Fitting a Helical Minibinder to a Putative Gamma-Glutamylcyclotransferase

A tyrosine near the C terminus stood out in the binding site, offering both a broad ring for packing and a hydroxyl for hydrogen bonding. It belonged to the target, a putative gamma-glutamylcyclotransferase from Gammaproteobacteria.

Target sequence: MSAHLFTYGTLEVPEVFAAITGRQITGFAAKLPGYARYYLQGAAYPGIVTMPGASLQGTLYLDLDATTHKKIDHYEDTCYEKRQVTVRLDDGQELTALAYVIPEDKSHLLSSRRWDRQQFIEQHLENFLRYLR

Starting minibinder, 84 residues: DDRRRRRYSPDEIIFYLDEFRKIQKVLLGRYKDHGHHDDELGYLAKKLSKLFQKIYDNRHHNDDDLLDDIEEAEELLEEIAARV

The two are predicted to dock like this:
């Protein structure tokens, strides 16, 4: 079954997405209202949890097939729940997508640090891509 | 080479290790797609995994030995990448 996927971390980078899935797919800018993004406790990457009034910016990949979703599931940690969410594109269009979220009853897995995408992009992304080229 | 070496917080070390582990998974997955057996690649992957644990265990020390271990991990990743 195919479905859209909303991403908010390393999978937003097209080269990372291609390295993991074997597919080159153009992603689109999208917002996910009602969620906030934090570092996972003891981990180097983020999780998201419901938070009324919050919103976060990410990348939407359209219509990914089941094989692609399985490869991404293997890459992601088991602490996430894959959940249907409503995302908003820049033109105001709303779409249903899947996203990897931290369930509310597991919010203790998140630190109190807001995940800083620009800092990680500047400090780590180029090194990550160097090895995957 | 009196350049000031970058120091890492324990949280930055954890981020590095998670990213390196994910890179290793991707590279080894690419290799397995070809169906060839390569004992040296298996050895390198095990050596790298042990080094990740050493870096994790020492993440609070913030010393040159930790920085040396991080550089060795990068070199092992490069060696694995060259073989796949």
């Amino acid at each position: 079954m195919s479905a859209h996927l909303f991403t908010y971390g390393t999978l937003e980078v097209p080269e990372v997405f291609a390295a993991i899935t074997g597919r080159q797919i153009t992603g689109f800018a999208a917002k996910l209202p009602g969620y906030a993004r934090y570092y996972l406790q003891g981990a180097a990457y983020p999780g998201i949890v419901t938070m009324p009034g919050a919103s976060l910016q990410g990348t939407l990949y359209l219509d990914l097939d089941a094989t692609t979703h399985k490869k991404i599931d293997h890459y992601e940690d088991t602490c996430y729940e894959k959940r249907q969410v409503t995302v908003r594109l820049d033109d105001g269009q709303e779409l249903t997508a899947l996203a990897y979220v931290i369930p509310e009853d597991k919010s203790h897995l998140l630190s109190s640090r807001r995940w800083d995408r620009q800092q990680f992009i500047e400090q780590h992304l180029e090194n990550f891509l160097r090895y995957l080229r | 080479d009196d350049r000031r070496r970058r120091r890492y917080s324990p949280d930055e070390i954890i981020f590095y290790l998670d990213e390196f582990r994910k890179i290793q998974k991707v590279l080894l997955g690419r290799y397995k797609d070809h169906g060839h057996h390569d004992d040296e690649l298996g050895y390198l992957a095990k050596k790298l995994s042990k080094l990740f644990q050493k870096i994790y265990d020492n993440r609070h020390h913030n010393d040159d030995d930790l920085l040396d271990d991080i550089e060795e991990a990068e070199e092992l990743l490069e060696e694995i990448a060259a073989r796949v």

All structures and changes in binding described here were predicted by computation, not measured. At the start, binder helix 1 ran from the target's Gly42 to Tyr45 loop past its Tyr75, Phe128 and Leu132, while helix 3 met that distinctive target tyrosine, Tyr131. Each step made substitutions in the best design so far, called the template.

The first step paired E19K with L27M, and in predicted binding the variant greatly underperformed the template. In binder helix 1, Glu19 had lacked a steady partner, while Leu27 had rested against target Leu132. The variant could not be placed reliably, so the effects of the charge reversal and the more flexible methionine remained unresolved. Neither was kept.

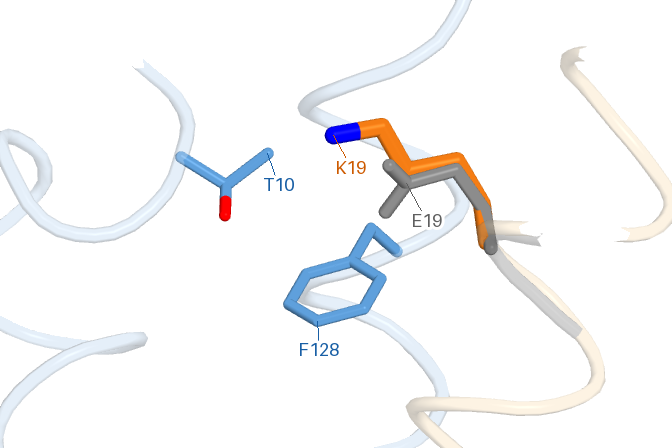
E19K overlaid on the earlier pose near target Thr10 and Phe128, with the old side chain gray, the new one orange and target residues blue. Here and below, any dashes link polar atoms that lie close in one sampled model; the text goes by what most predictions agree on, which may be fewer bonds.

Next came L77W and E78I, and the computed affinity seemed far lower than the template's. Both helix 3 residues had leaned on target Tyr131, and binder Glu78 had formed a salt bridge with target Arg130. No dependable complex emerged. Isoleucine could not supply that charge and tryptophan may have been too bulky, but neither was tested alone. The template stayed.

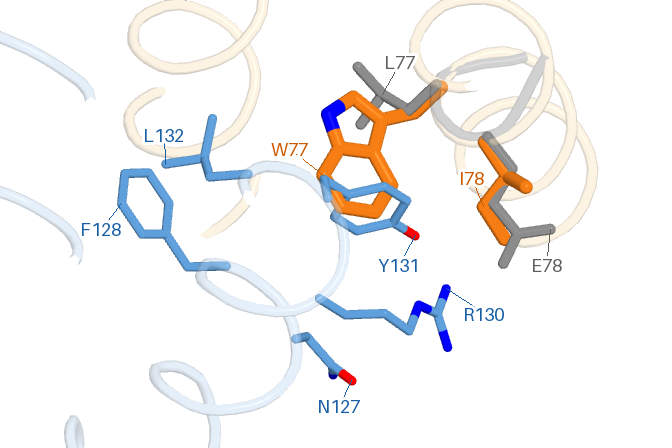
L77W and E78I overlaid on the earlier pose beside target Arg130, Tyr131 and Leu132.

The E19L variant of the third step was expected to bind more weakly than the template. Binder Glu19 had no persistent target contact to lose, and the variant's placement was uncertain, so the contacts offered no explanation. The starting design remained the template.

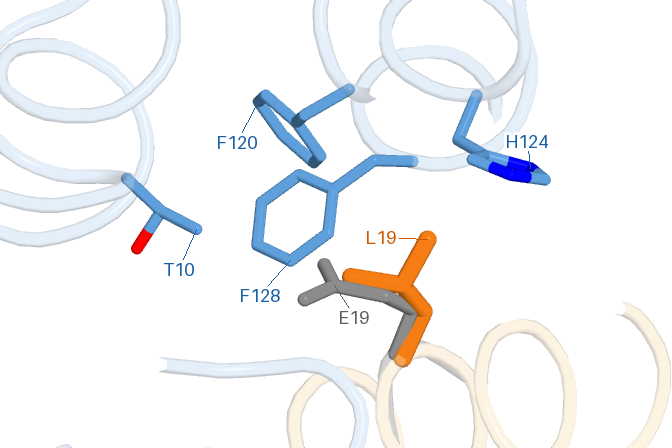
E19L with target Thr10, Phe120, His124 and Phe128.

With F15Q, D18F, E19L and G29L together, the modelled hold on the target tightened. Binder Phe15 had touched target Ala44 and His124, whereas Gln15 lay against target Ala43 and Ala44 and made a backbone-to-backbone hydrogen bond with Gly42. Binder Phe18 kept the aspartate's contact with target Tyr45 and added Gly42 and Ala43.

Previously unengaged positions on helix 1 also joined in: Leu19 reached target Ala44, Tyr45 and His124, and Leu29 reached target Lys71 and His74. Since E19L alone had been unfavorable, it either depended on its new neighbors or was offset by them. All four substitutions entered the template.

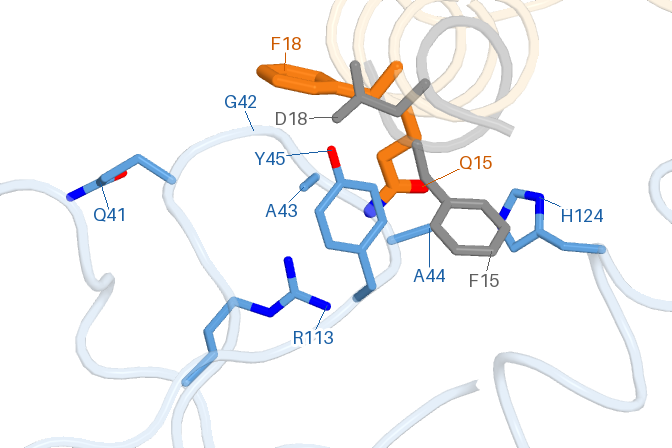
F15Q and D18F beside the target's Gln41 to Tyr45 stretch and His124.

The fifth step introduced I14K and L77D, and predicted binding fell far short of the new template's. Binder Ile14 had sat against target Gly42, and binder Leu77 against target Tyr131. The variant had no well-defined binding arrangement. Charged groups are costly to remove from water, a plausible difficulty at either packing position, and both substitutions were dropped.

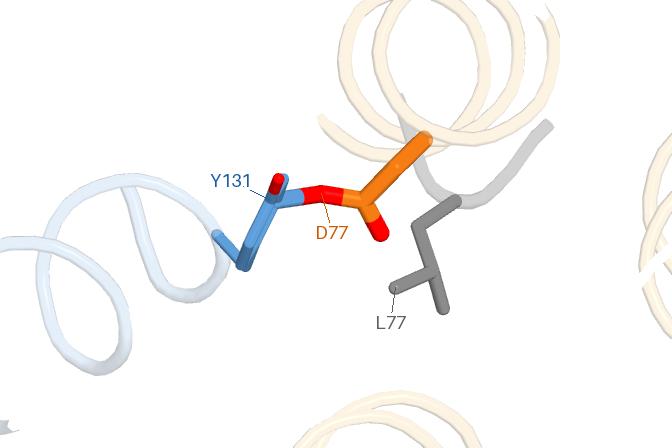
L77D beside target Tyr131.

After V26S, the predicted affinity appeared much lower than the template's. Binder Val26, on helix 1, had nestled against target Ile20 and Leu132, and with serine there the complex could no longer be modelled with confidence. This single change suggested that those aliphatic target side chains needed a nonpolar partner, for which a small hydroxyl-bearing residue was a poor replacement. Valine stayed.

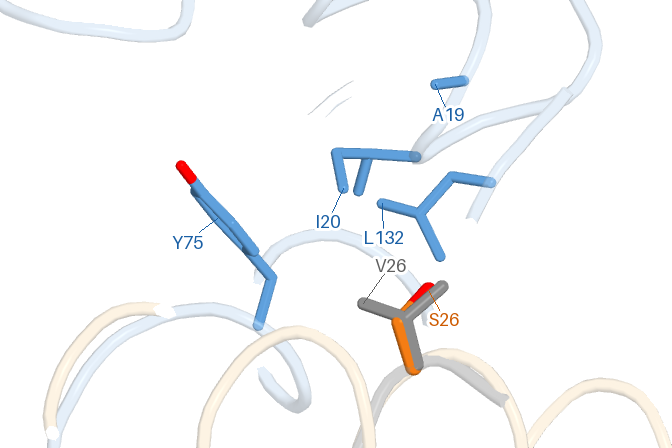
V26S overlaid on the earlier pose among target Ala19, Ile20, Tyr75 and Leu132.

The seventh step combined L19F and L29F, and the variant was expected to show weaker binding than the template. Binder Phe29 met the same target residues as the leucine had. Binder Phe19 kept target Ala44 and His124 and gained Phe120 and Phe128, but left Tyr45, while binder Gln15 slipped off target Ala43. Added aromatic contact perhaps failed to repay a poorer fit along the loop. Both leucines were retained.

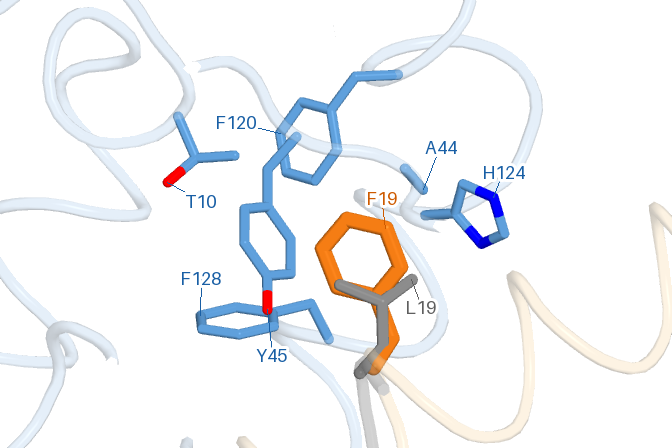
L19F among target Ala44, Tyr45, Phe120, His124 and Phe128.

With I23F and L77I, the binder's computed hold loosened sharply. Binder Ile23 had fitted against target Phe128, Tyr131 and Leu132, and binder Leu77 had shared that tyrosine. No trustworthy placement was found. Crowding by the new ring was one possible cause and the altered branching at binder position 77 another. The pair was discarded.

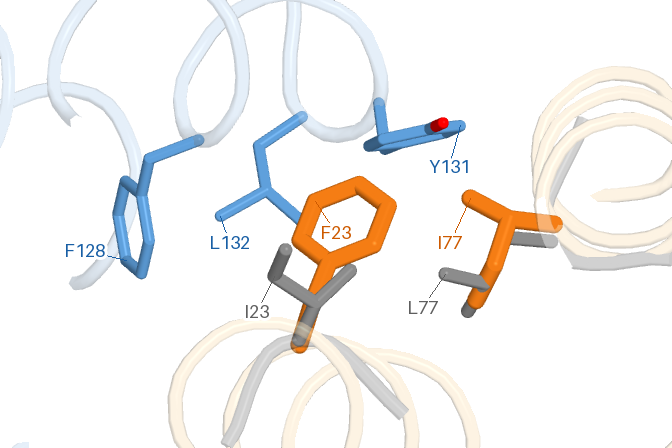
I23F and L77I overlaid on the earlier pose near target Phe128, Tyr131 and Leu132.

In the ninth step, the L77V variant underperformed the template in predicted binding. Valine still touched target Tyr131, and binder Phe20 joined it there. However, binder Leu19 parted from target Tyr45, and binder Lys25 lost its hydrogen bond to the backbone of target His74. Shortening a side chain on helix 3 may thus have shifted the seating of helix 1. Leucine was kept.

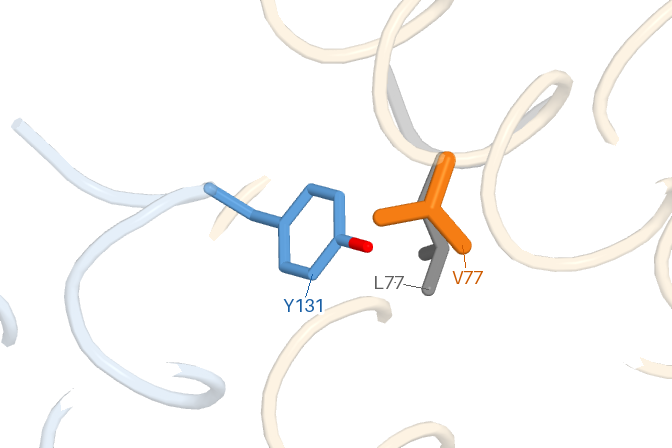
L77V next to target Tyr131.

The tenth step brought F18V and E78D, and the modelled affinity seemed far below the template's. Binder Phe18 had covered target Gly42, Ala43 and Tyr45, while binder Glu78 had paired with target Arg130 and touched Tyr131. Both replacements preserved the general chemistry but shortened the reach. That may have mattered, although the complex was too uncertain to show it. The template was unchanged.

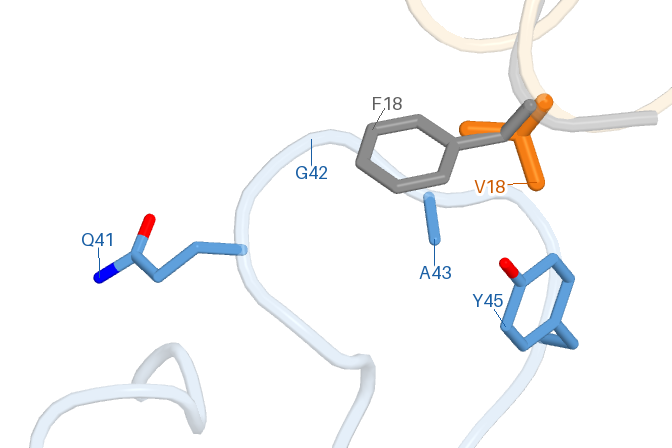
F18V overlaid on the earlier pose by target Gln41, Gly42, Ala43 and Tyr45.

The I14L variant that followed was expected to bind more strongly than the template. Either side chain lay against target Gly42, so the contacts did not explain the gain. Leucine generally suits a helix better than the beta-branched isoleucine, and it may have steadied this part of helix 1. The substitution was carried forward.

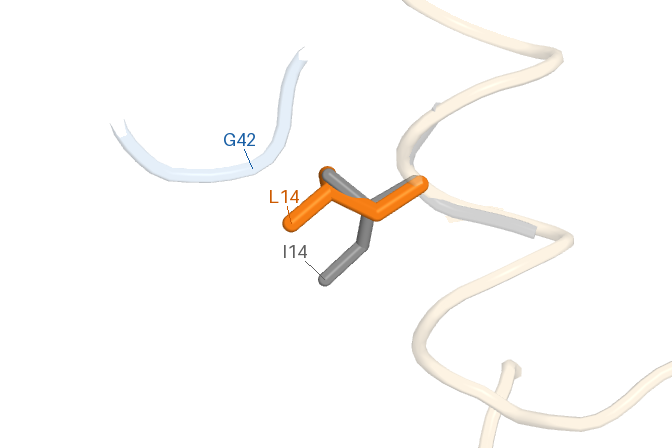
I14L beside target Gly42.

With L19I, the predicted hold on the target loosened. In the current template, binder Leu19 touched target Ala44, Tyr45, His124 and Phe128. Isoleucine exchanged target Tyr45 for Phe120, much as phenylalanine had done. Because leucine and isoleucine are isomers, the result pointed to shape, and perhaps to the value of reaching that loop tyrosine. Leucine remained.

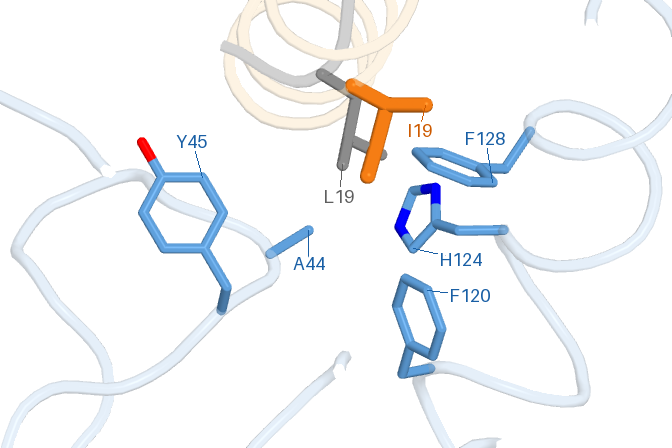
L19I among target Ala44, Tyr45, Phe120, His124 and Phe128.

The thirteenth step joined F18N with I23A, and the variant's computed binding outperformed the template's. Binder Asn18 stayed against target Tyr45 and replaced the ring's other loop packing with a hydrogen bond to the backbone of target Gly42, although binder Gln15 lost its own bond there. Binder Ala23 kept only target Phe128, giving up Tyr131 and Leu132.

Meanwhile, binder Leu19, Phe20 and Lys22 gained contacts with target Phe120, Tyr131 and Phe128, respectively. Smaller side chains may have let helix 1 settle closer to these rings, but neither substitution could be credited separately. Both joined the template.

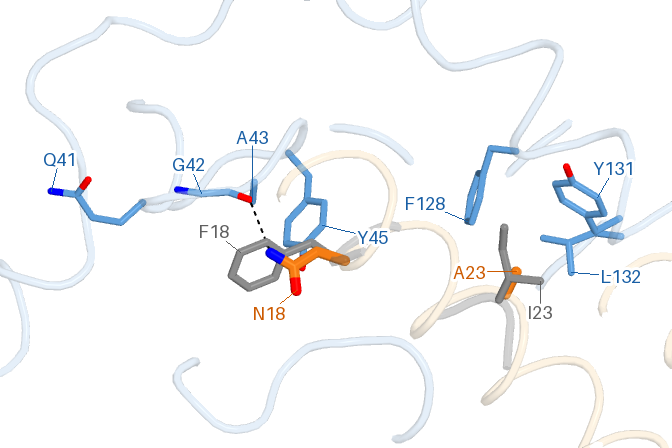
F18N and I23A with target Gly42, Tyr45, Phe128, Tyr131 and Leu132.

After Y16K and D33E, the predicted affinity appeared higher than the template's. Both lay at the margins of the helix 1 interface. Binder Tyr16 had grazed target His124 and Asn127, whereas the lysine found no lasting partner, and either acid at binder position 33 merely brushed target Lys71.

The benefit was probably indirect. Binder Gln15 recovered its backbone bond with target Gly42, and target Tyr131 gained packing from binder Ala23 and a hydrogen bond from binder Glu74. In exchange, binder Leu27 left target Leu132 and binder Glu78 left target Tyr131. This variant became the template.

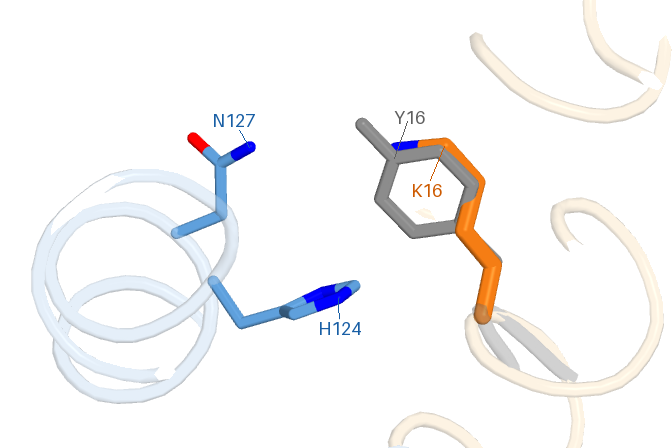
Y16K near target His124 and Asn127.

The fifteenth step made L29Q and E78N, and weaker binding than the template's was expected. Binder Gln29 still rested on target His74, as leucine had. Binder Asn78, shorter than glutamate and uncharged, lost the salt bridge and only skimmed target Arg130 and Tyr131. The missing charge pair was the more visible explanation, though it was not isolated. Neither substitution was adopted.

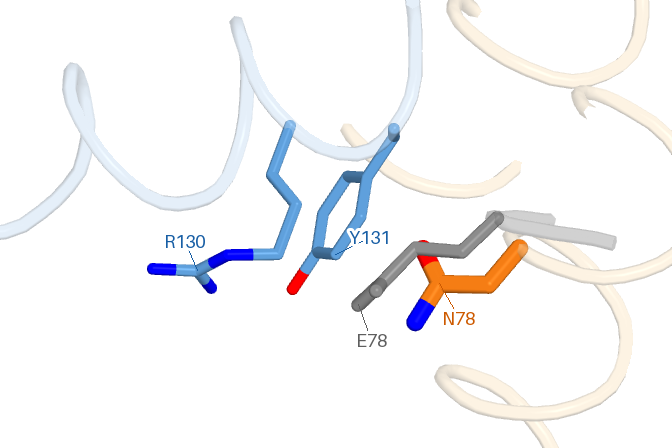
E78N beside target Arg130 and Tyr131.

With K22M and E74D, the modelled hold loosened greatly. Binder Met22 preserved the lysine's packing against target Tyr45, Tyr75 and Phe128, but not its hydrogen bond to the Tyr75 backbone or its salt bridge with target Asp77. On helix 3, Asp74 kept the glutamate's contacts with target Tyr131 and added a salt bridge to target Arg130. That bridge and some new packing elsewhere apparently did not compensate, and binder Leu19 also lost target Tyr45 and Phe120. The template stood.

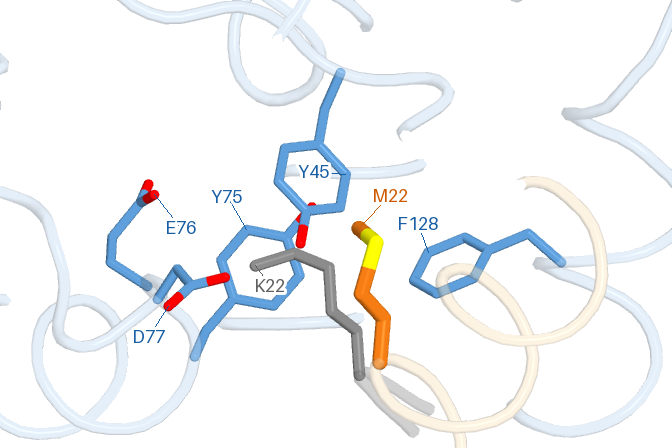
K22M among target Tyr45, Tyr75, Glu76, Asp77 and Phe128.

Made alone, K22M underperformed the template in predicted binding. Methionine again met the same rings and now reached target Thr10, but lacked the lysine's hydrogen bond and salt bridge. Despite gains elsewhere, binder Gln15 and Leu19 both lost target Ala44. Lysine seemed to suit this site by laying its hydrocarbon chain along the rings while delivering a charge beyond them, and it was retained. The milder decline also implied that E74D had added harm, at least alongside methionine.

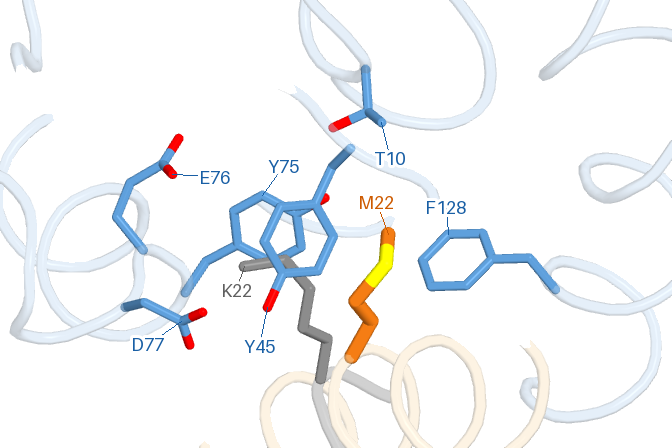
K22M with target Thr10, Tyr45, Tyr75, Asp77 and Phe128.

The best design was therefore the product of the fourteenth step, carrying I14L, F15Q, Y16K, D18N, E19L, I23A, G29L and D33E relative to the start. It was predicted to bind far better than the starting design, through a confidently modelled interface.

Final sequence: DDRRRRRYSPDEILQKLNLFRKAQKVLLLRYKEHGHHDDELGYLAKKLSKLFQKIYDNRHHNDDDLLDDIEEAEELLEEIAARV

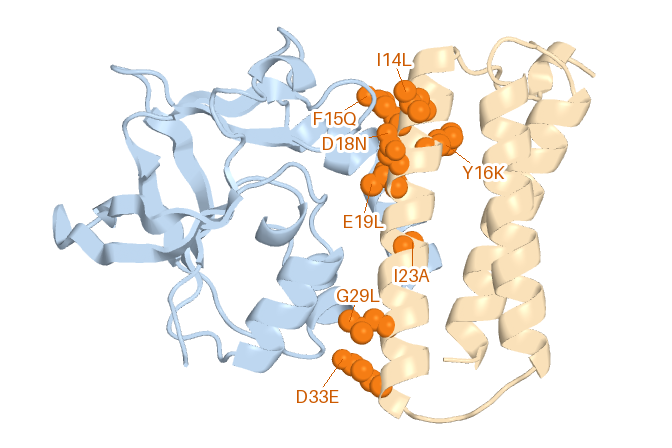
The whole final complex, with the target pale blue, the binder pale orange and side chains that differ from the start as orange spheres.

Overall, the predictions favored a helix 1 that followed the target's Gly42 to Tyr45 loop, with leucine at binder position 14 and the hydrogen-bonding Gln15 and Asn18. In that setting, binder Leu19 linked the loop to the target's helical aromatic residues, beside a small Ala23. Binder position 22 called for lysine's long chain and positive charge near target Asp77, and position 26 for a nonpolar side chain against target Ile20 and Leu132. Binder Lys25 and Arg30 bonded to the target backbone, and binder Leu29 covered target His74. From helix 3, Glu74 and Leu77 engaged target Tyr131, while the binder's long, acidic Glu78 paired with target Arg130.

Among single substitutions, the predictions disfavored serine at binder position 26, methionine at 22, and beta-branched replacements for leucine at 19 or 77. Less certainly, because the changes came in pairs, they argued against large rings at 19, 23 or 77, charges at 14 or 77, and shortening the glutamates at 74 and 78.